# Replacements in a minibinder against a STAS/SEC14 domain protein

The target is a STAS/SEC14 domain-containing protein from unclassified Deltaproteobacteria.

Target sequence: MSEIVIDHSCKPIIFAKFTGPPEDQGILKYLDASDVDIARGEPYVLILEAMKLDTLSTTQRKLFASWIETNRLEIQRLCAGQAYVVPSVLQRMVIRSIFMLQPMPVAYKVFSTPKEAWEWCLERLEENNVTFEERIRTCPISA

Starting binder: FLELYPDGDLDNPEDRKRFIEYAEKAVEFLIEALEDDDTDDDYDEEEAYDFAYRLLKQDGIIKDEPHFELFKKIFEKVINR

Folding the sequences together gives this model.
């Protein structure tokens, strides 16, 4: 069964990981956790890793799109960037198919490794003048 | 705005035109992801075709064989632009 694991130990970087192919319950759990992150009212960047992603159903894509629509202003205010870690360039089409329904209001980028995503997220924080502890400059995820 | 999916009879010229316009926009938007950043893009066109087809079929845009045949021509047109 796919699980969603969310790690807040390196804020303002939030690292979320689907351990298997994303499934409805894991997606809802991720969106619930995202509601909490938005409600916290603090600047952040997100890394969402889904290395087992193939595609998403129409219903699943609508769940993500509806969440973006509902939270658009807060995302614009708080989120400095969203990084997606997926197995291949073809999964970029899946991500864009969500944004066909509801555009992502902030910068996003797709990567094949969490380490690349981590570096990009640090750049996003610096460009947006978000302070962070020096210790997070070292990606905690093994190379 | 891609929220509304075309519906209609492909024997009707206006319905056919709306489908073609909608499908071209959808394919262009999806393919744009593969052209972004460019040079480390190493993808199989048949796999990209299959992904786009699966997404549009799931969304009810490609409903039957006539829609599928027209989609194939549209995809080829967009990828070869």

All structures and effects described here are computed rather than measured, and may not reflect real binding.

## D37E

Q: Binder loop residue D37 has no lasting target contact. Compare the D37E mutant with the starting design: which is predicted to bind more tightly?

A: Neither; they look equivalent. E37 finds no lasting partner either. Only improvements are carried forward, so the starting design remains the best design so far.

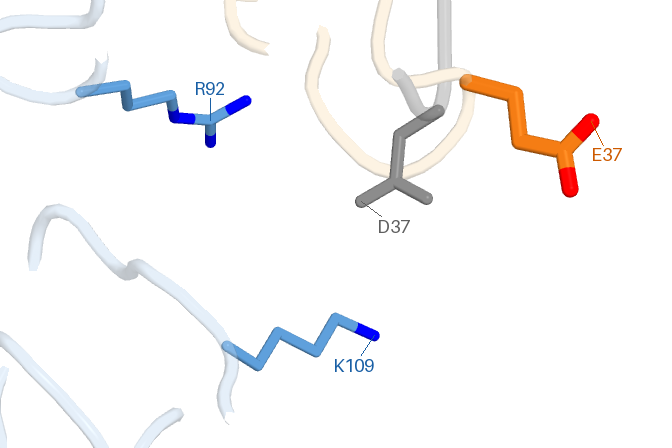
D37E near target R92 and K109, with the old side chain gray, the new one orange and target residues blue. These views use one predicted model apiece and draw its polar contacts as dashes; the text goes by what most predictions agree on, which may be fewer bonds.

## D41E and A48M

Q: Binder loop residue D41 rests against target V89, and A48 in helix 2 grazes target L90 and M93. Do D41E and A48M make a better or worse predicted binder?

A: Neither; it stays comparable. E41 keeps V89 and M48 only brushes M93, so the longer side chains apparently add little.

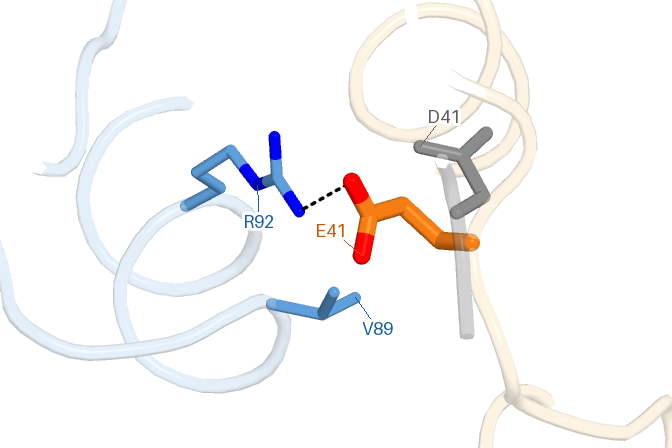
D41E with target V89 and R92.

## D36S, D37V and A48I

Q: In the binder, loop residue D36 brushes target R92, D37 is free, and A48 grazes target L90 and M93. Do D36S, D37V and A48I weaken predicted binding?

A: Yes, it is weaker. S36 loses R92, V37 skims target R92 and V110, and I48 brushes M93. Removing two acids near an arginine may contribute.

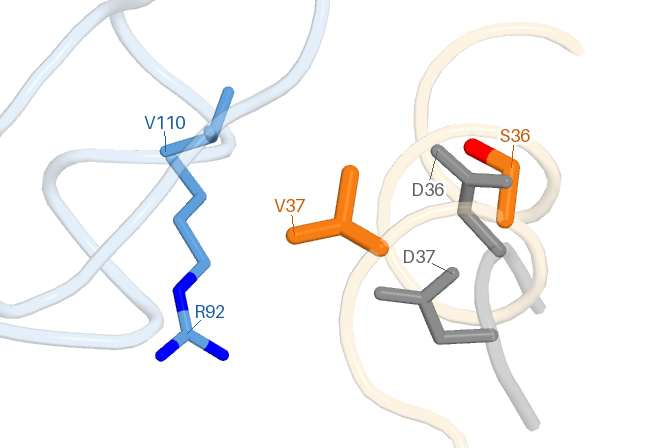
D36S and D37V with target R92 and V110, the old binder overlaid on the new pose.

## L4I, F29L and I31L

Q: Binder loop residue L4 has no lasting contact. In helix 1, F29 lies against target R96, F99 and M100, and I31 grazes target M93. What would you expect from L4I, F29L and I31L?

A: Expect much stronger binding. L29 keeps M100 and its backbone hydrogen bond to R96, I4 stays free, and L31 still grazes M93. These contacts neither explain the gain nor single out a replacement. All three are carried forward.

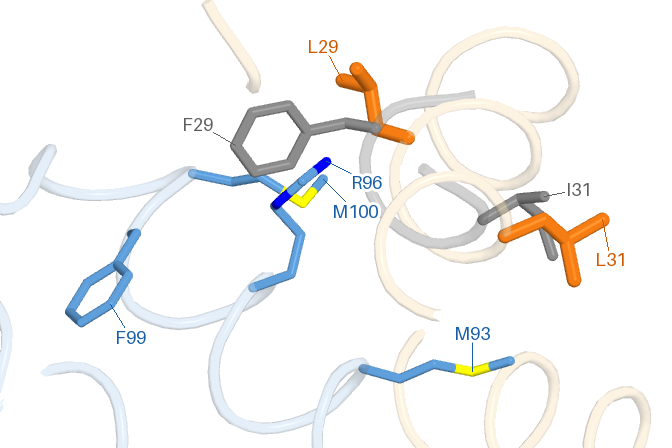
F29L and I31L with target M93, R96, F99 and M100.

## L2M and A33G

Q: Binder loop residue L2 touches target M100, and A33 in helix 1 sits against target R92 and R96. Do L2M and A33G leave predicted binding intact?

A: No, they impair it. M2 moves to target L101, G33 merely brushes R96, and binder L29 and E32 lose their bonds to R96. Glycine may loosen the helix.

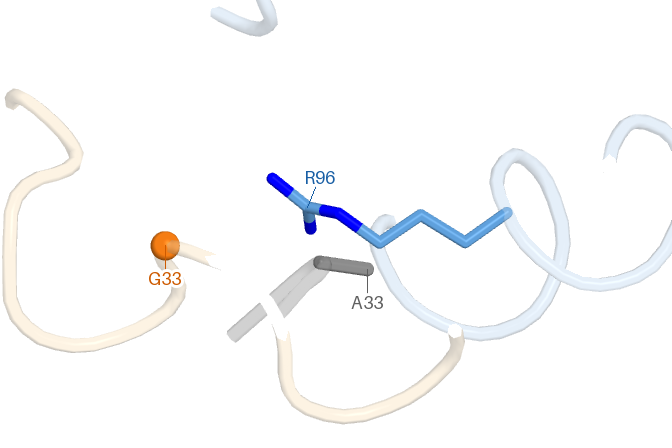
A33G with target R96, the old binder overlaid on the new pose.

## F1V, L30I and L55W

Q: The binder's N-terminal F1 grazes target M100. L30 in helix 1 meets target M93, S97 and M100, and L55 in helix 2 meets target R61, M93 and S97. Up, down or flat: how do F1V, L30I and L55W move predicted binding?

A: Sharply down, with no reliable placement on the target. Tryptophan may be too bulky here, or branching at position 30 may fit poorly.

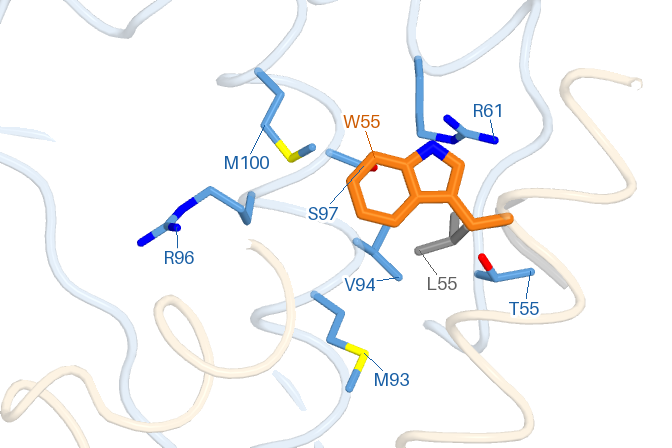
L55W with target R61, M93 and S97, overlaid on the earlier pose.

## E32R, E47Q and A48G

Q: Binder E32 in helix 1 forms a salt bridge with target R96. In helix 2, E47 touches target L90, and A48 grazes L90 and M93. Which is predicted to bind more tightly, the E32R/E47Q/A48G mutant or the best design so far?

A: The best design so far, by a wide margin. R32 and Q47 lose their partners, and G48 only skims M93. Reversing the charge facing R96 is a plausible cause.

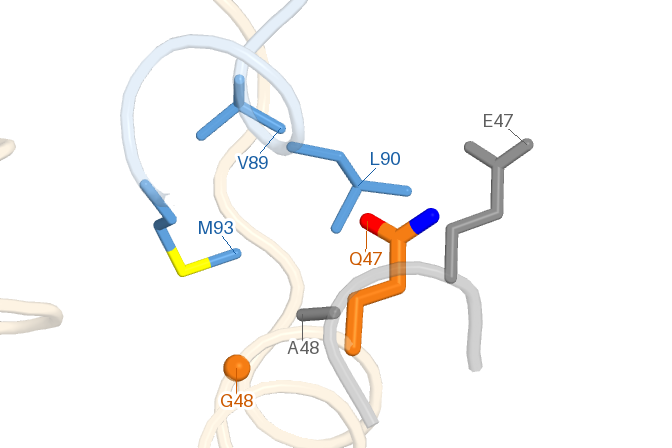
E47Q and A48G with target V89, L90 and M93.

## F1K and A48V

Q: Binder F1 brushes target M100, and A48 brushes target L90 and M93. Do F1K and A48V make a better or worse predicted binder?

A: A better one. K1 lies along target L101 and P103 and hydrogen-bonds to Q102, while V48 grazes M93. Binder L2 gains a hydrogen bond between its backbone and that of M100, suggesting a better anchored N-terminus. Both replacements are carried forward.

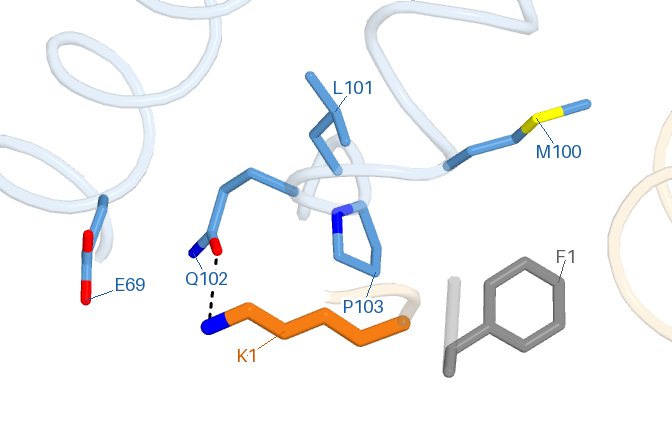
F1K with target E69, L101, Q102 and P103.

## K1T and F51R

Q: Binder K1 contacts target L101, Q102 and P103, and F51 in helix 2 covers target L90, M93, V94 and S97. Do K1T and F51R weaken predicted binding?

A: Yes, greatly, and the binder's position becomes uncertain. Arginine probably suits this hydrophobic patch poorly, and threonine lacks lysine's reach.

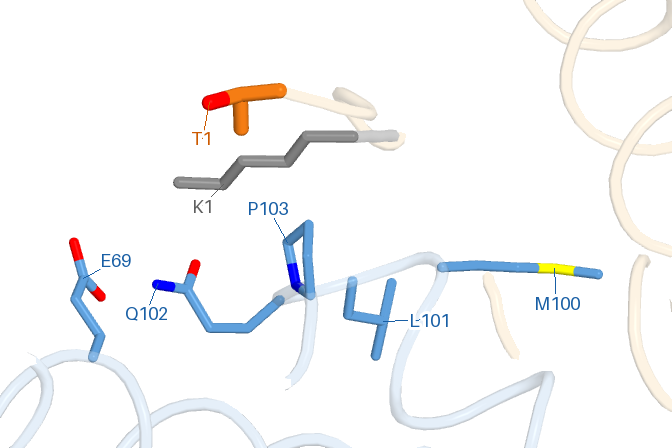
K1T with target L101, Q102 and P103, overlaid on the earlier pose.

## A26V, V48I and L55F

Q: Binder A26 in helix 1 touches target M100, V48 grazes target M93, and L55 meets target S97 and M100. What would you expect from A26V, V48I and L55F?

A: Expect much weaker binding. The binder shifts: V26 meets M93, I48 loses contact, and F55 meets target T55, R61, M93 and V94. Binder L2 lets go of M100. The added bulk probably forces the move.

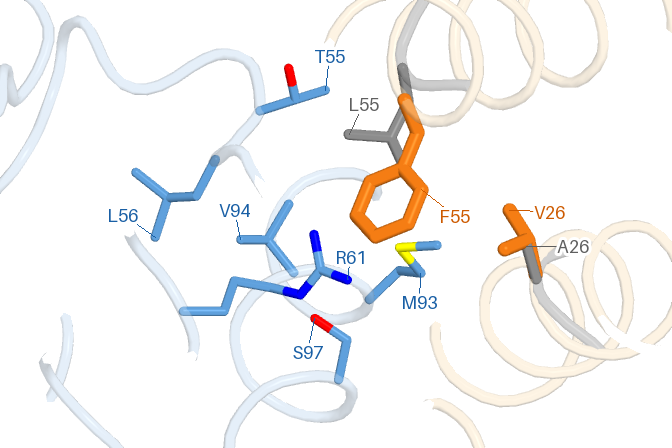
L55F and A26V with target T55, R61, M93 and V94, the old binder overlaid on the new pose.

## D38W and V48Y

Q: Binder loop residue D38 forms a salt bridge with target K109, and V48 skims target M93. Do D38W and V48Y leave predicted binding intact?

A: No, it suffers badly, and no dependable complex emerges. The acid is gone, and either large ring may crowd the interface.

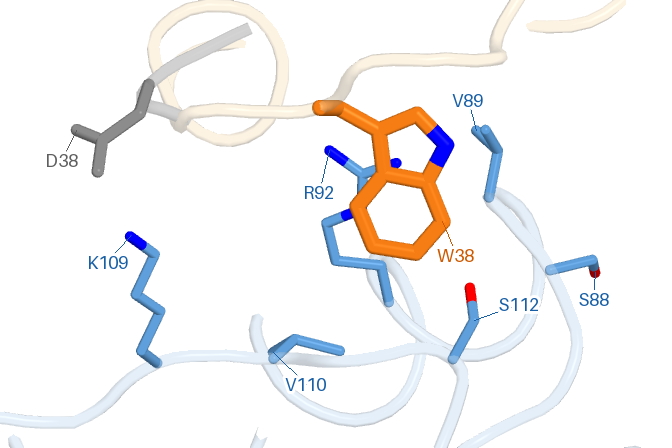
D38W with target R92, K109 and S112, overlaid on the earlier pose.

## L2M

Q: Binder L2 rests on target M100, and their backbones share a hydrogen bond. Up, down or flat: how does L2M alone move predicted binding?

A: Up. M2 keeps both interactions, so the contacts do not explain the gain, though flexible methionine may fit more easily. This points toward A33G as the earlier pair's liability, albeit in a different background. L2M is carried forward.

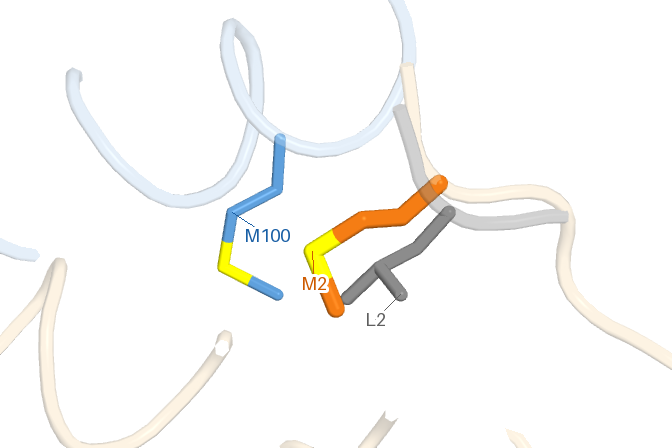
L2M with target M100.

## L30V, L34Q and D59Q

Q: In binder helix 1, L30 touches target M93 and L34 grazes target V89. D59 in helix 2 hydrogen-bonds to target T58 and pairs with target R61. Which is predicted to bind more tightly, the L30V/L34Q/D59Q mutant or the best design so far?

A: The best design so far, by a long way; the mutant cannot be placed reliably. Losing both hydrophobic bulk and the charge facing R61 probably matters.

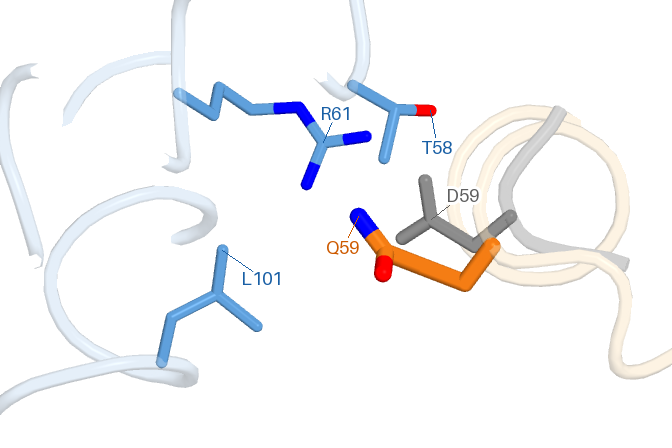
D59Q with target T58 and R61, overlaid on the earlier pose.

## Q58E

Q: Binder Q58 in helix 2 touches target S57 and hydrogen-bonds to target L56, T58 and R61. Does Q58E make a better or worse predicted binder?

A: A worse one. E58 keeps S57 and T58 but loses L56 and R61. Unlike glutamine, glutamate's side chain cannot donate a hydrogen bond, which the L56 backbone probably needs.

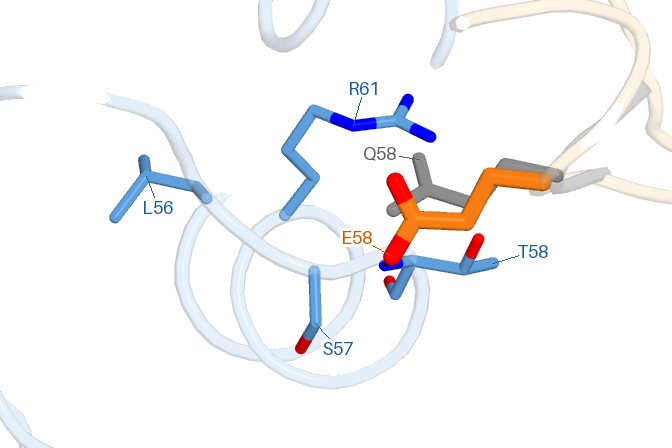
Q58E with target L56, S57, T58 and R61.

## D36P

Q: Binder D36 now forms a salt bridge with target R92. Does D36P weaken predicted binding?

A: Yes. P36 makes no lasting contact. The lost charge pair is the likely reason, consistent with the D36S mutant, though proline may also constrain the loop.

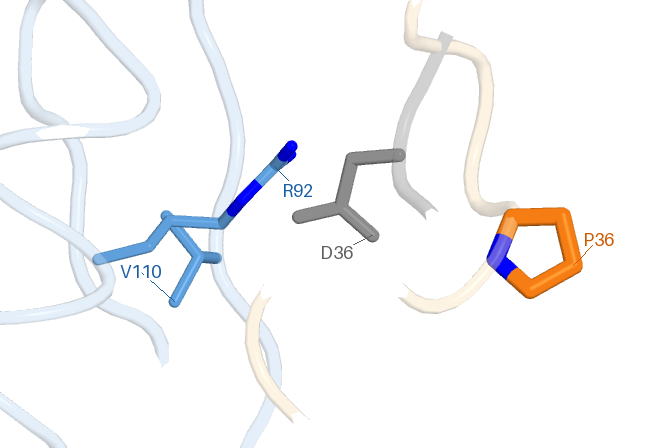
D36P with target R92 and V110.

## A33P, F51Y and Q58L

Q: Binder A33 skims target V89, R92, M93 and R96, F51 covers target L90, M93 and V94, and Q58 bonds to target L56, T58 and R61. What would you expect from A33P, F51Y and Q58L?

A: Expect weaker binding. Y51 adds a hydrogen bond to target S97, but L58 keeps only its backbone bond to T58, and P33 just brushes R96. The lost bonds or a proline-strained helix may outweigh any gain.

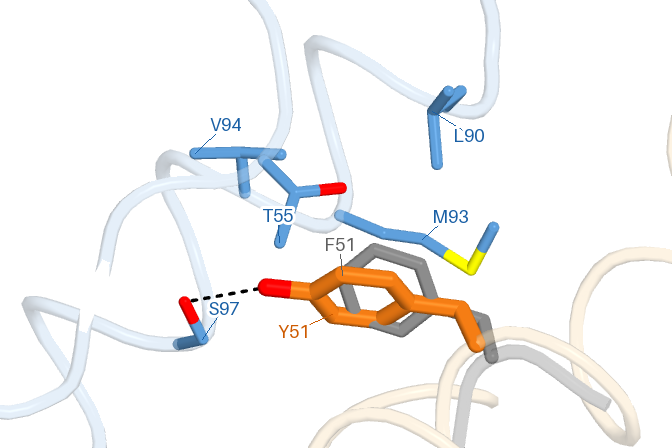
F51Y with target L90, M93, V94 and S97.

## K1F, A52I and L70E

Q: Binder K1 now forms a salt bridge with target E69 and touches target P103. A52 in helix 2 and L70 in helix 3 have no lasting target contact. Do K1F, A52I and L70E leave predicted binding intact?

A: No, it falls steeply. F1 only grazes target M100 and P103, I52 meets target M93, and binder E70 stays clear. The lost salt bridge may matter, as may disruption of the binder's fold.

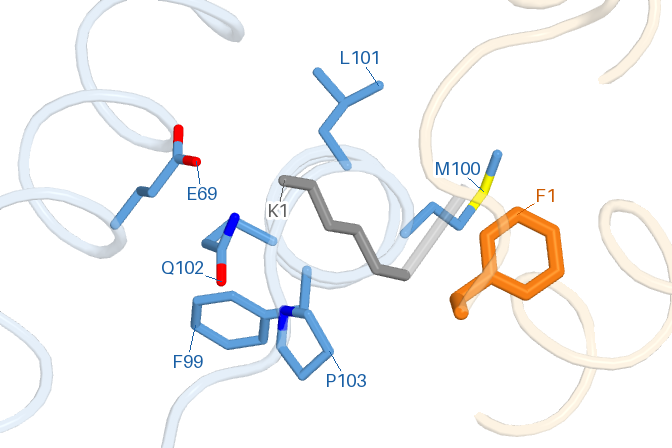
K1F with target E69, M100 and P103.

## D38N

Q: Binder D38 now pairs with target R92, bonds through its backbone to target S112, and sits near the like-charged target E116. Up, down or flat: how does D38N move predicted binding?

A: Flat, so the replacement is not kept. N38 retains S112, and binder D37 gains a backbone bond to R92. Relief from repulsion may offset the lost salt bridge.

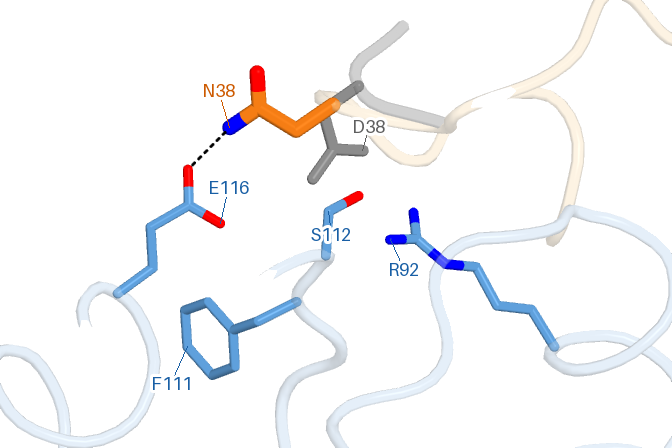
D38N with target R92, S112 and E116.

## What this target wants

The best design overall carries F1K, L2M, L4I, F29L, I31L and A48V. It is predicted to bind far better than the start, with a confidently modelled interface.

Final binder: KMEIYPDGDLDNPEDRKRFIEYAEKAVELLLEALEDDDTDDDYDEEEVYDFAYRLLKQDGIIKDEPHFELFKKIFEKVINR

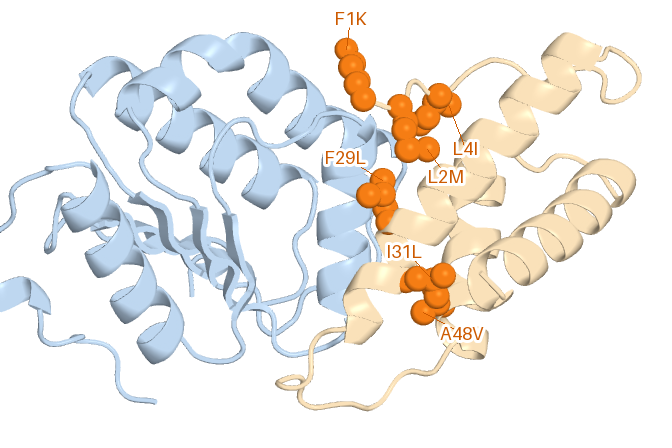
The final complex, with the target pale blue, the binder pale orange and changed side chains as orange spheres.

The predictions favor hydrophobic side chains along the target helix running from V89 to L101. Binder Y43, V48, F51 and L30 gather around target M93, while M2, A26, L29 and L55 surround target M100.

Around that core, they favor matched polar partners: binder K1 for target E69, acids at binder 32, 36 and 59 for target R96, R92 and R61, and glutamine at binder 58 for target L56 and R61. Binder 37 tolerates glutamate, and 38 tolerates asparagine.

They disfavor glutamate at binder 58 and proline at 36. Mutants with several replacements also suggest, less certainly, avoiding aromatics at 48 or 55, arginine at 32 or 51, branched valine or isoleucine at 30, and glycine or proline at 33.